Fitting a minibinder to a 2'-5' RNA ligase

A surface that mixes greasy side chains, positive charges and exposed backbone poses a difficult chemical problem. A partner must cover the nonpolar parts without stranding polar groups that would otherwise bond to water. The 2'-5' RNA ligase from Cytophagales presents such a surface to the helical minibinder considered here. All structures are computed, and every effect comes from comparing predicted interfaces rather than from measurement.

Target sequence: MDQPTGMSRYFIAIIPPSPIEEEAMALKNHFKEKYNSKGSLNSAPHITLHMPFMWKEKNEEKLIGALKSFVTDQKMFPIALSGFGSFPPRVVFINVKPSEELNLLQSRLQKFCKSELNLFNAQYKDLPFHPHITIAFRDLKKDKFAVAWSEFREKTFEASFPVNRISLLKHDTRYWQPLYHFDF

Starting binder: MESFLELIVRWFEALRRLDAETANRYLEQIAEYVRRNPDDPHGRFYARNYQILFEYAFVGDVDDFLELLLDVAEDTGDKEAYDKVRRLR

Computed backbone of the complex, before any changes:
């Protein structure tokens, strides 16, 4: 896989706590076992707040320091998960209930990353934030998606948890590994 | 005139060659199309999936990305877009 020298790939997300993380991981394994889709297993279950970006590894402490500063004024807030959704033709996910606090966190993070870290992310321009916890994507084939969605569209999943941190994940050439957790 | 799926392909190509300036210009065209055509099935596909499409492009399984776009073109009956995306494989 081609990468610029000295650069690594990162993203910023909320990782749900136990037991929700393990329940979501079990659903990812269900897709591997039943629908031959394992692409989602390359990361812990998460709600993406800032999509992947490249950063120089030698400046990793600057990135961590900036995110520590970003969370200084952030207060914890609850969110809820309810049932499943899909982005046809290939994505199945756990629904995140609407949350103004989550939308504000995401918006503030995007602006901070652009202004303080010069991270470019033009794909957010004028489009709404759709938080979700992906359990299958990319290698879920169209015929398998149809069967999987018929299983999941009426399936229940109910959980809530306090959002009291965000996490920086780093790609190690195979998997996204949590690098640092920023407590509010 | 280029189809909307062709704009997505051009954005993808620019991003893979790390041409951020060109990729941003295509993203602006994509965003304008979605605003002006809220009921168009390809625009709705993009609006629902834009977060995931960036992940495909950035961590890059090219075959999965192109197969996804072929599925979208087929489901909407856009044979011209289908043929153009297929040629990129």
């Amino acid at each position: 896989m081609d990468q610029p020298t000295g650069m690594s790939r990162y993203f910023i997300a909320i990782i749900p706590p136990s037991p929700i993380e393990e329940e979501a991981m079990a659903l990812k394994n269900h897709f591997k076992e039943k629908y031959n889709s394992k692409g989602s297993l390359n990361s812990a279950p998460h709600i993406t707040l800032h999509m992947p970006f490249m950063w120089k590894e030698k400046n990793e402490e600057k990135l961590i320091g900036a995110l520590k500063s970003f969370v200084t004024d952030q207060k914890m807030f609850p969110i809820a998960l309810s049932g499943f959704g899909s982005f046809p033709p290939r994505v199945v996910f756990i629904n995140v209930k609407p949350s103004e606090e989550l939308n504000l966190l995401q918006s503030r993070l995007q602006k901070f990353c652009k202004s303080e870290l010069n991270l470019f992310n033009a794909q957010y321009k004028d489009l709404p934030f759709h938080p979700h916890i992906t359990i299958a994507f990319r290698d879920l084939k169209k015929d398998k998606f149809a069967v999987a969605w018929s299983e999941f569209r009426e399936k229940t999943f109910e959980a809530s948890f306090p959002v009291n941190r965000i996490s920086l994940l780093k790609h190690d050439t195979r998997y996204w590994q949590p690098l640092y957790h920023f407590d509010f | 005139m280029e189809s909307f799926l062709e704009l997505i392909v051009r954005w993808f190509e620019a991003l893979r060659r790390l041409d951020a300036e060109t990729a941003n210009r295509y993203l602006e065209q994509i965003a304008e199309y979605v605003r002006r055509n809220p009921d168009d099935p390809h625009g709705r596909f993009y609006a629902r999936n834009y977060q995931i499409l960036f992940e495909y492009a950035f961590v890059g399984d090219v075959d999965d990305f192109l197969e996804l776009l072929l599925d979208v073109a087929e489901d909407t009956g856009d044979k011209e877009a289908y043929d153009k995306v297929r040629r990129l494989r």

The binder's third helix lies across the middle of the site, flanked by its second and fourth helices. Each step changes the binder and compares it with the reference, the best design so far, which is initially the starting sequence.

The first step combines R48V and N49P in the third helix, where R48 grazes the target's F87 and N49 rests against it. The pair is predicted to be severely damaging, and the model finds no reliable pose. Proline lacks the amide hydrogen a helix needs and is the likelier culprit, although the changes are not tested separately.

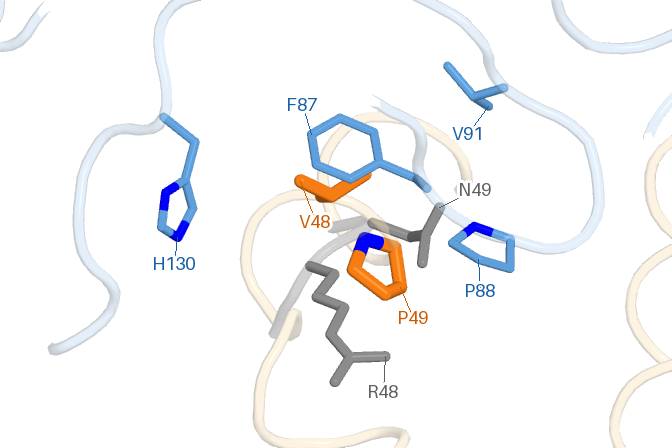
R48V and N49P laid onto the reference pose near target F87 and P88, with old side chains gray, new ones orange and target residues blue. The close-ups each come from a single predicted structure, whose polar contacts are dashed; the text counts only contacts that most of the models share.

Y50E, in the same helix, replaces a tyrosine that lies against the target's Q123, Y124 and L127 and hydrogen-bonds to the backbone of P128. The predicted effect is damaging, leaving the binder's placement uncertain. Glutamate probably cannot replace the ring's broad surface, and it brings a charge beside a leucine.

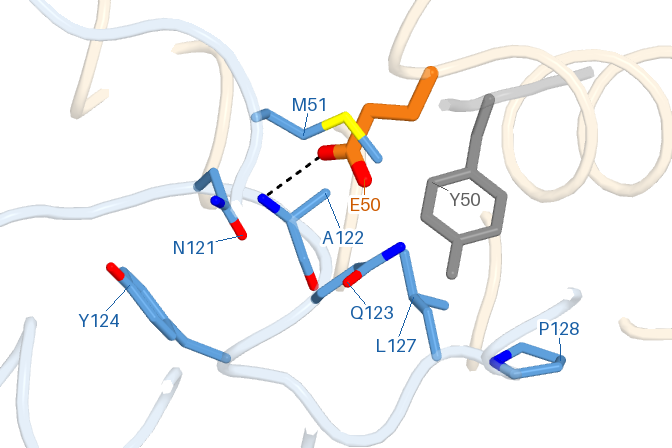
Y50E with target Q123, Y124, L127 and P128.

Next door, Q51L removes a glutamine that touches the target's M51 and H132 and hydrogen-bonds to the backbone of H130. This is predicted to be damaging. Leucine keeps only the M51 contact, and the binder's Y50 loses some packing, despite new contacts farther away. The site seems to need a polar tip that satisfies the target's backbone.

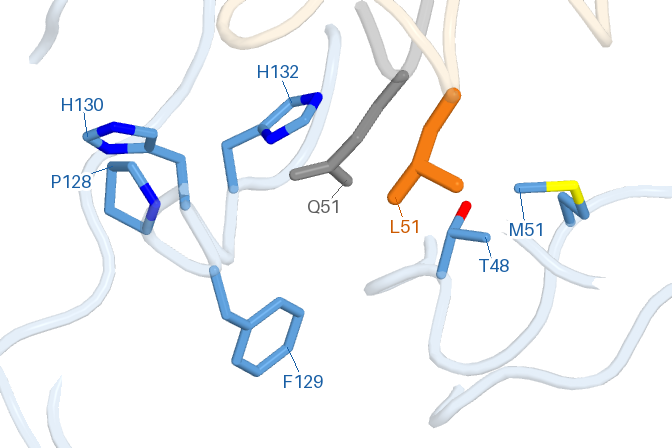
Q51L with target M51, H130 and H132.

Q51R exchanges the same glutamine, with its bond to target H130, for a longer, charged hydrogen-bond donor. The prediction is again damaging, and no convincing complex forms. Polarity alone appears insufficient, which suggests that the size and neutrality of the amide matter.

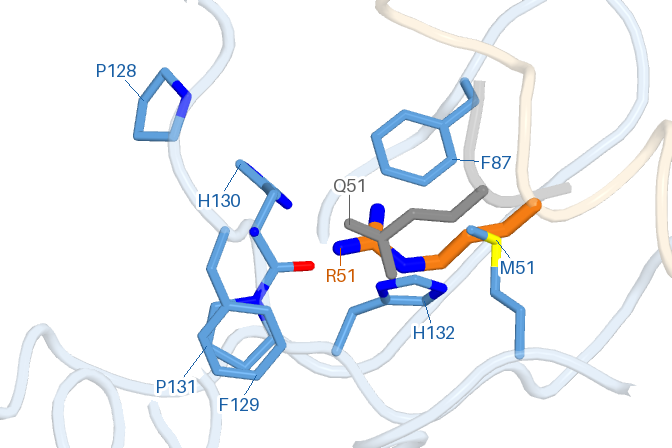
Q51R with target M51, H130 and H132.

E55W and L68N come together. E55, in the third helix, touches the target's F137, while L68, in the fourth, covers P89 and R90. The pair is predicted to be tolerated, with no clear difference, and the reference stays. Tryptophan reaches the target's F11, M51, P52 and W176, but asparagine hardly meets R90, and the binder's Q51 loses its backbone bond. Gains and losses may cancel.

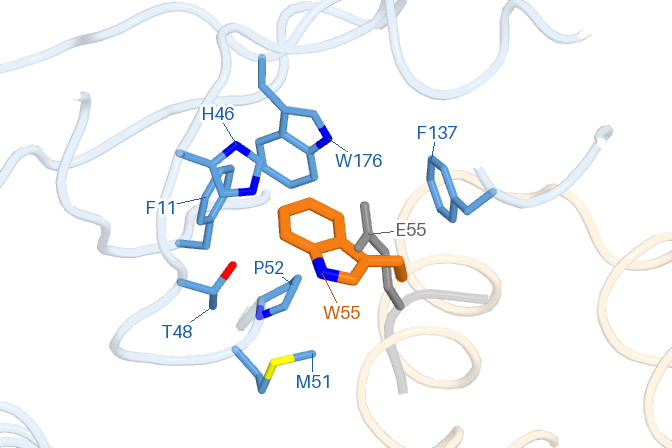
E55W with target F11, M51, P52, F137 and W176.

F45K with Q51K alters two residues of the third helix: F45, which brushes the target's P88 and P89, and the glutamine bonded to H130. A severely damaging effect is predicted, with no dependable pose. Lysine may fail to stand in for the amide, as leucine and arginine do, but the share due to F45K is unknown.

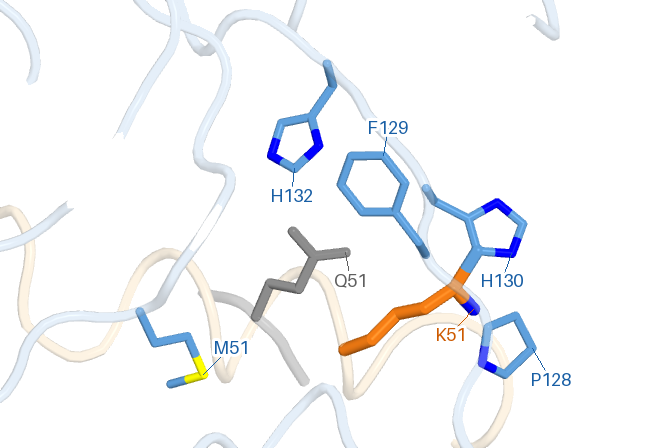
Q51K with target M51, H130 and H132.

F45V with Y56D changes that lightly engaged phenylalanine again, along with a third-helix tyrosine that lies along the target's R138 and hydrogen-bonds to its backbone. This combination is predicted to be severely damaging, and the model cannot place the binder with confidence. Aspartate complements arginine in charge but is probably too short to reproduce those contacts. Losing F45 may also disturb the binder's fold.

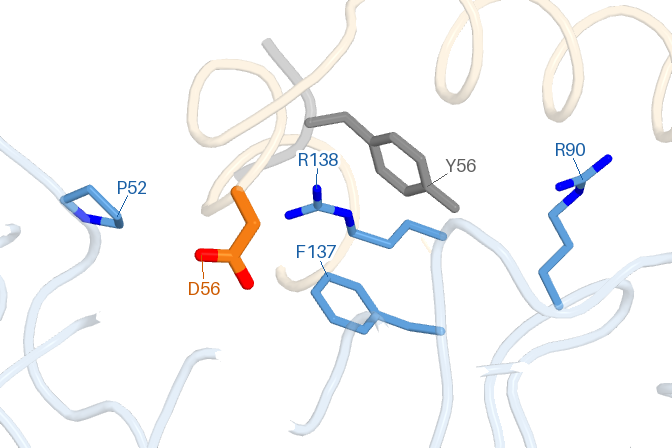
Y56D laid onto the reference pose near target F137 and R138.

V59S acts at the end of the third helix, where valine only skims the target's R138 and W176. The change is predicted to be advantageous and enters the reference. Serine settles against R138, although the binder's D64 loses a salt bridge to target K141 and its D71 loses packing against K142. The contacts do not readily explain the gain; a small polar residue may simply suit this helix end.

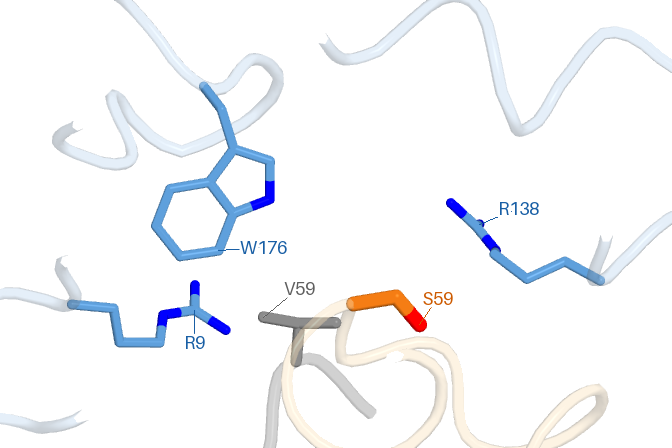
V59S with target R9, R138 and W176.

L18R changes a loop leucine that rests on the target's M54. The predicted result is damaging. Arginine keeps that contact and adds P4, but it sits close to the target's R9, and the binder's A20 loses touch with M54. Repulsion between the two arginines is a plausible cause.

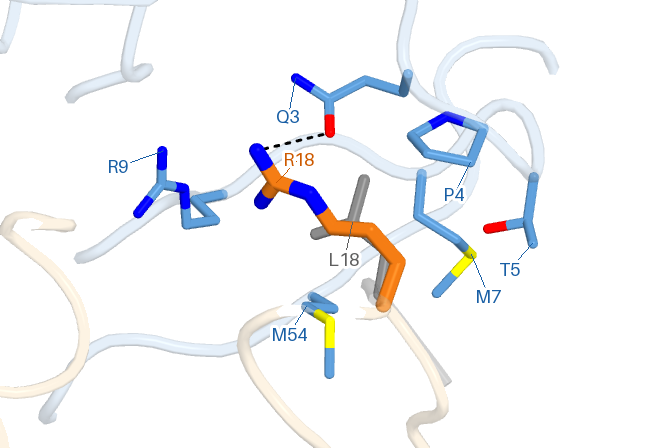
L18R with target P4, R9 and M54.

A47R lengthens a third-helix residue that scarcely reaches the target's L127 and P128. It is predicted to be advantageous and is carried forward. Arginine now lies against L127, probably using its long hydrocarbon stem to cover the leucine while its charged end stays near water.

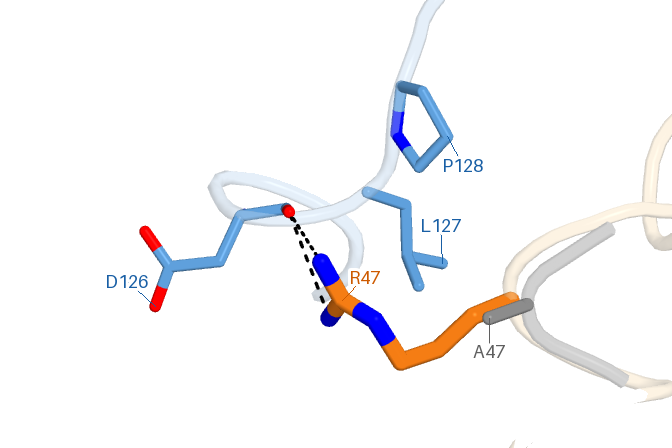
A47R with target D126, L127 and P128.

In the second helix, N24I replaces an asparagine that sits against the target's F120. The change is predicted to be damaging. Isoleucine touches the same ring and nothing else on the target, so the contacts offer no explanation. A greasier side chain is no automatic gain beside an aromatic residue.

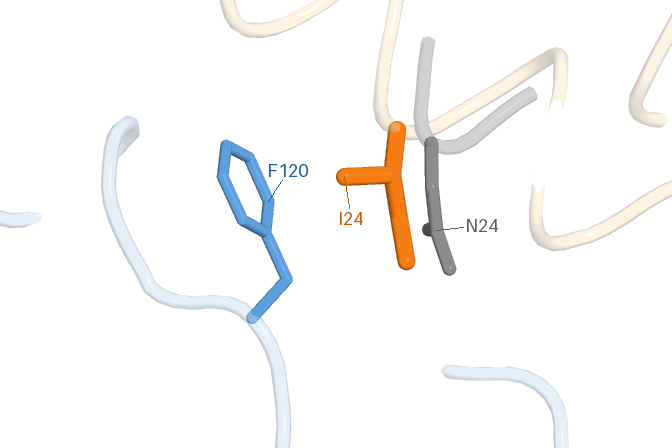
N24I with target F120.

F54I removes a third-helix ring seated on the target's M51 and P52. Here too the prediction is damaging. Isoleucine meets M51 and Q123 but misses P52, and the binder's E55 trades hydrogen bonds with target H132 and T134 for one with T48. The flat ring probably both covers the proline and holds its neighbour in position.

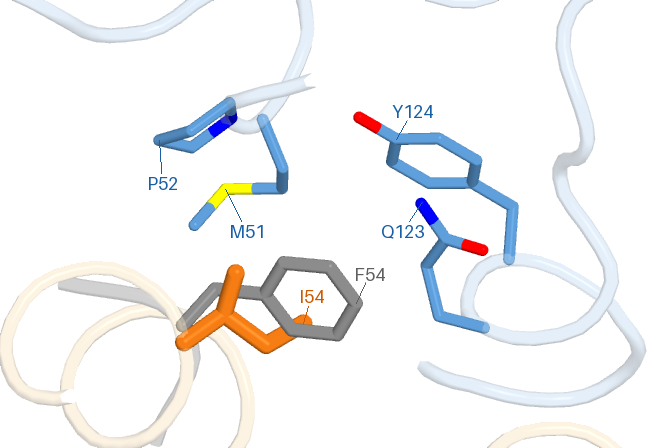
F54I with target M51, P52 and Q123.

S59D and D71R rearrange the charges. S59 touches the target's R138, while D71, in the fourth helix, contacts P89 and forms salt bridges with R90 and K142. Together they are predicted to be damaging. The new aspartate pairs with R138 and reaches F137, but the new arginine keeps only the P89 contact. Turning an acid into a base beside two positive residues likely outweighs the new bridge, though neither change is isolated.

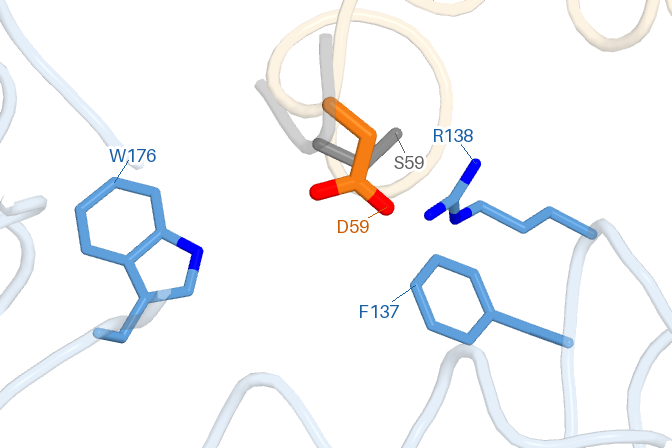
S59D with target F137, R138 and W176.

F58M replaces a third-helix phenylalanine that nestles against the target's R9, P52 and F53 and bonds to R9 through its backbone. A damaging effect is predicted. Methionine retains P52 and finds W176, but gives up R9 and F53. A flexible chain seems a poor substitute for a ring that spans these partners.

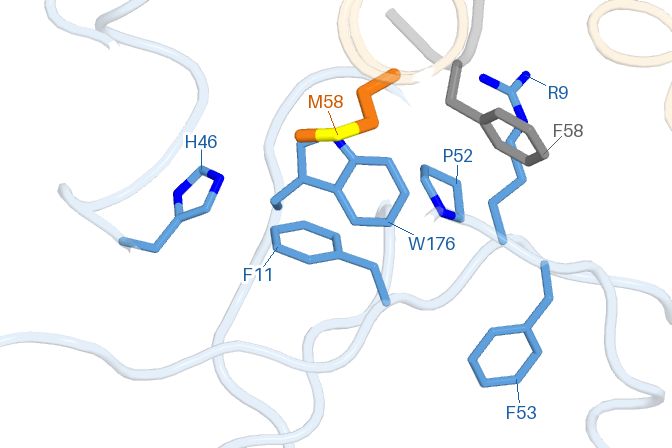
F58M with target R9, P52, F53 and W176.

N49R is paired with G60L. In the current reference, N49 makes only glancing contact with the target's F87, as does G60, in the loop after the third helix, with R9. The pair is predicted to be advantageous and joins the reference. Arginine now lies on F87 and leucine on R9. Each plausibly covers underused surface, so neither can take sole credit.

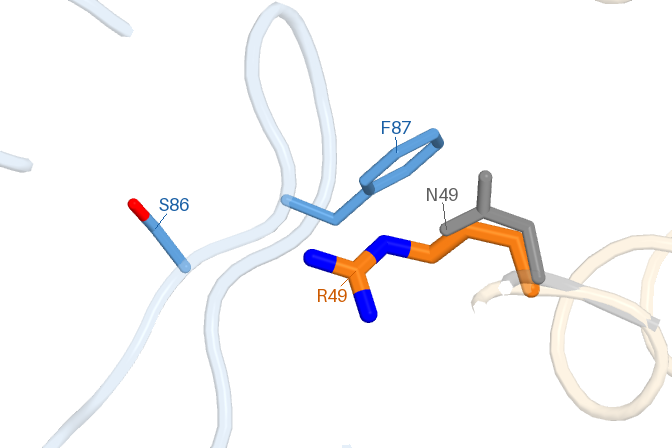
N49R with target S86 and F87.

Y56M returns to the tyrosine that now contacts the target's F137 and R138 and bonds to the latter's backbone. The change is predicted to be severely damaging. Methionine keeps only the packing on R138, and the binder's R49 shifts from target F87 to the backbone of P88. Like aspartate, methionine lacks the ring and hydroxyl that appear to anchor this position.

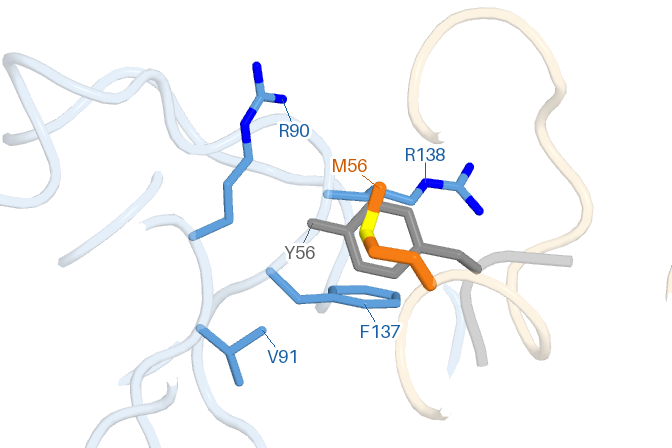
Y56M with target F137 and R138.

E2L and L15I alter a residue near the binder's N-terminus with no lasting target contact and a first-helix leucine that just brushes the target's M54. The predicted effect is advantageous, and both are kept. L2 remains unengaged, while the backbones of binder I15 and R16 bond to target R9, which no longer bonds to binder F58. The binder's L18 also gains target S8, and its R49 bonds to the backbone of P88. A subtle repositioning of the first helix may be responsible, but a contribution from E2L cannot be excluded.

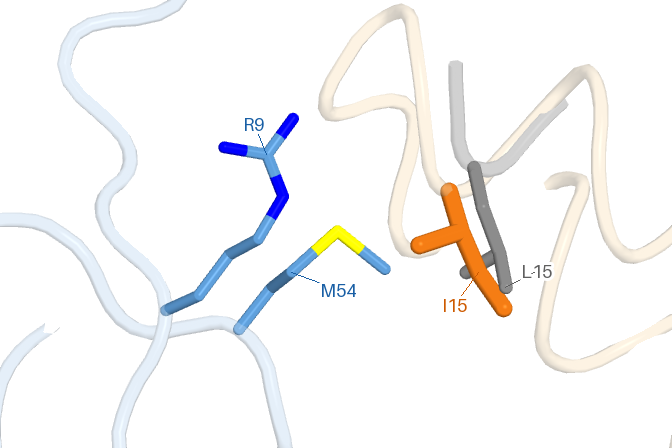
L15I with target R9 and M54.

The best design carries E2L, L15I, A47R, N49R, V59S and G60L. It is predicted to be far better than the start, with a confidently modelled interface.

Final binder: MLSFLELIVRWFEAIRRLDAETANRYLEQIAEYVRRNPDDPHGRFYRRRYQILFEYAFSLDVDDFLELLLDVAEDTGDKEAYDKVRRLR

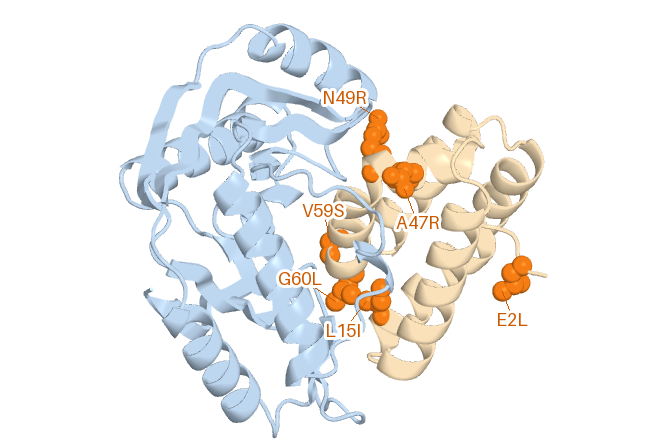
The final complex, with the target pale blue, the binder pale orange and side chains that differ from the start as orange spheres.

The predictions favor a third helix that combines aromatic packing with well-placed hydrogen bonds. Binder Y50 and Y56 each supply a ring and a bond to target backbone, Q51 supplies a neutral amide for target H130, and F54 and F58 cover the patch around target P52. At the margins, they favor arginine at binder position 47 beside target L127, serine at 59 and, as a pair, arginine at 49 with leucine at 60. Acids on the fourth helix, including D71, complement the target's R90, R138 and K142. The predictions argue against replacing the central rings or glutamine, putting proline in the third helix, and placing positive charge at binder position 18 or, less certainly, 71, where the target is already positive.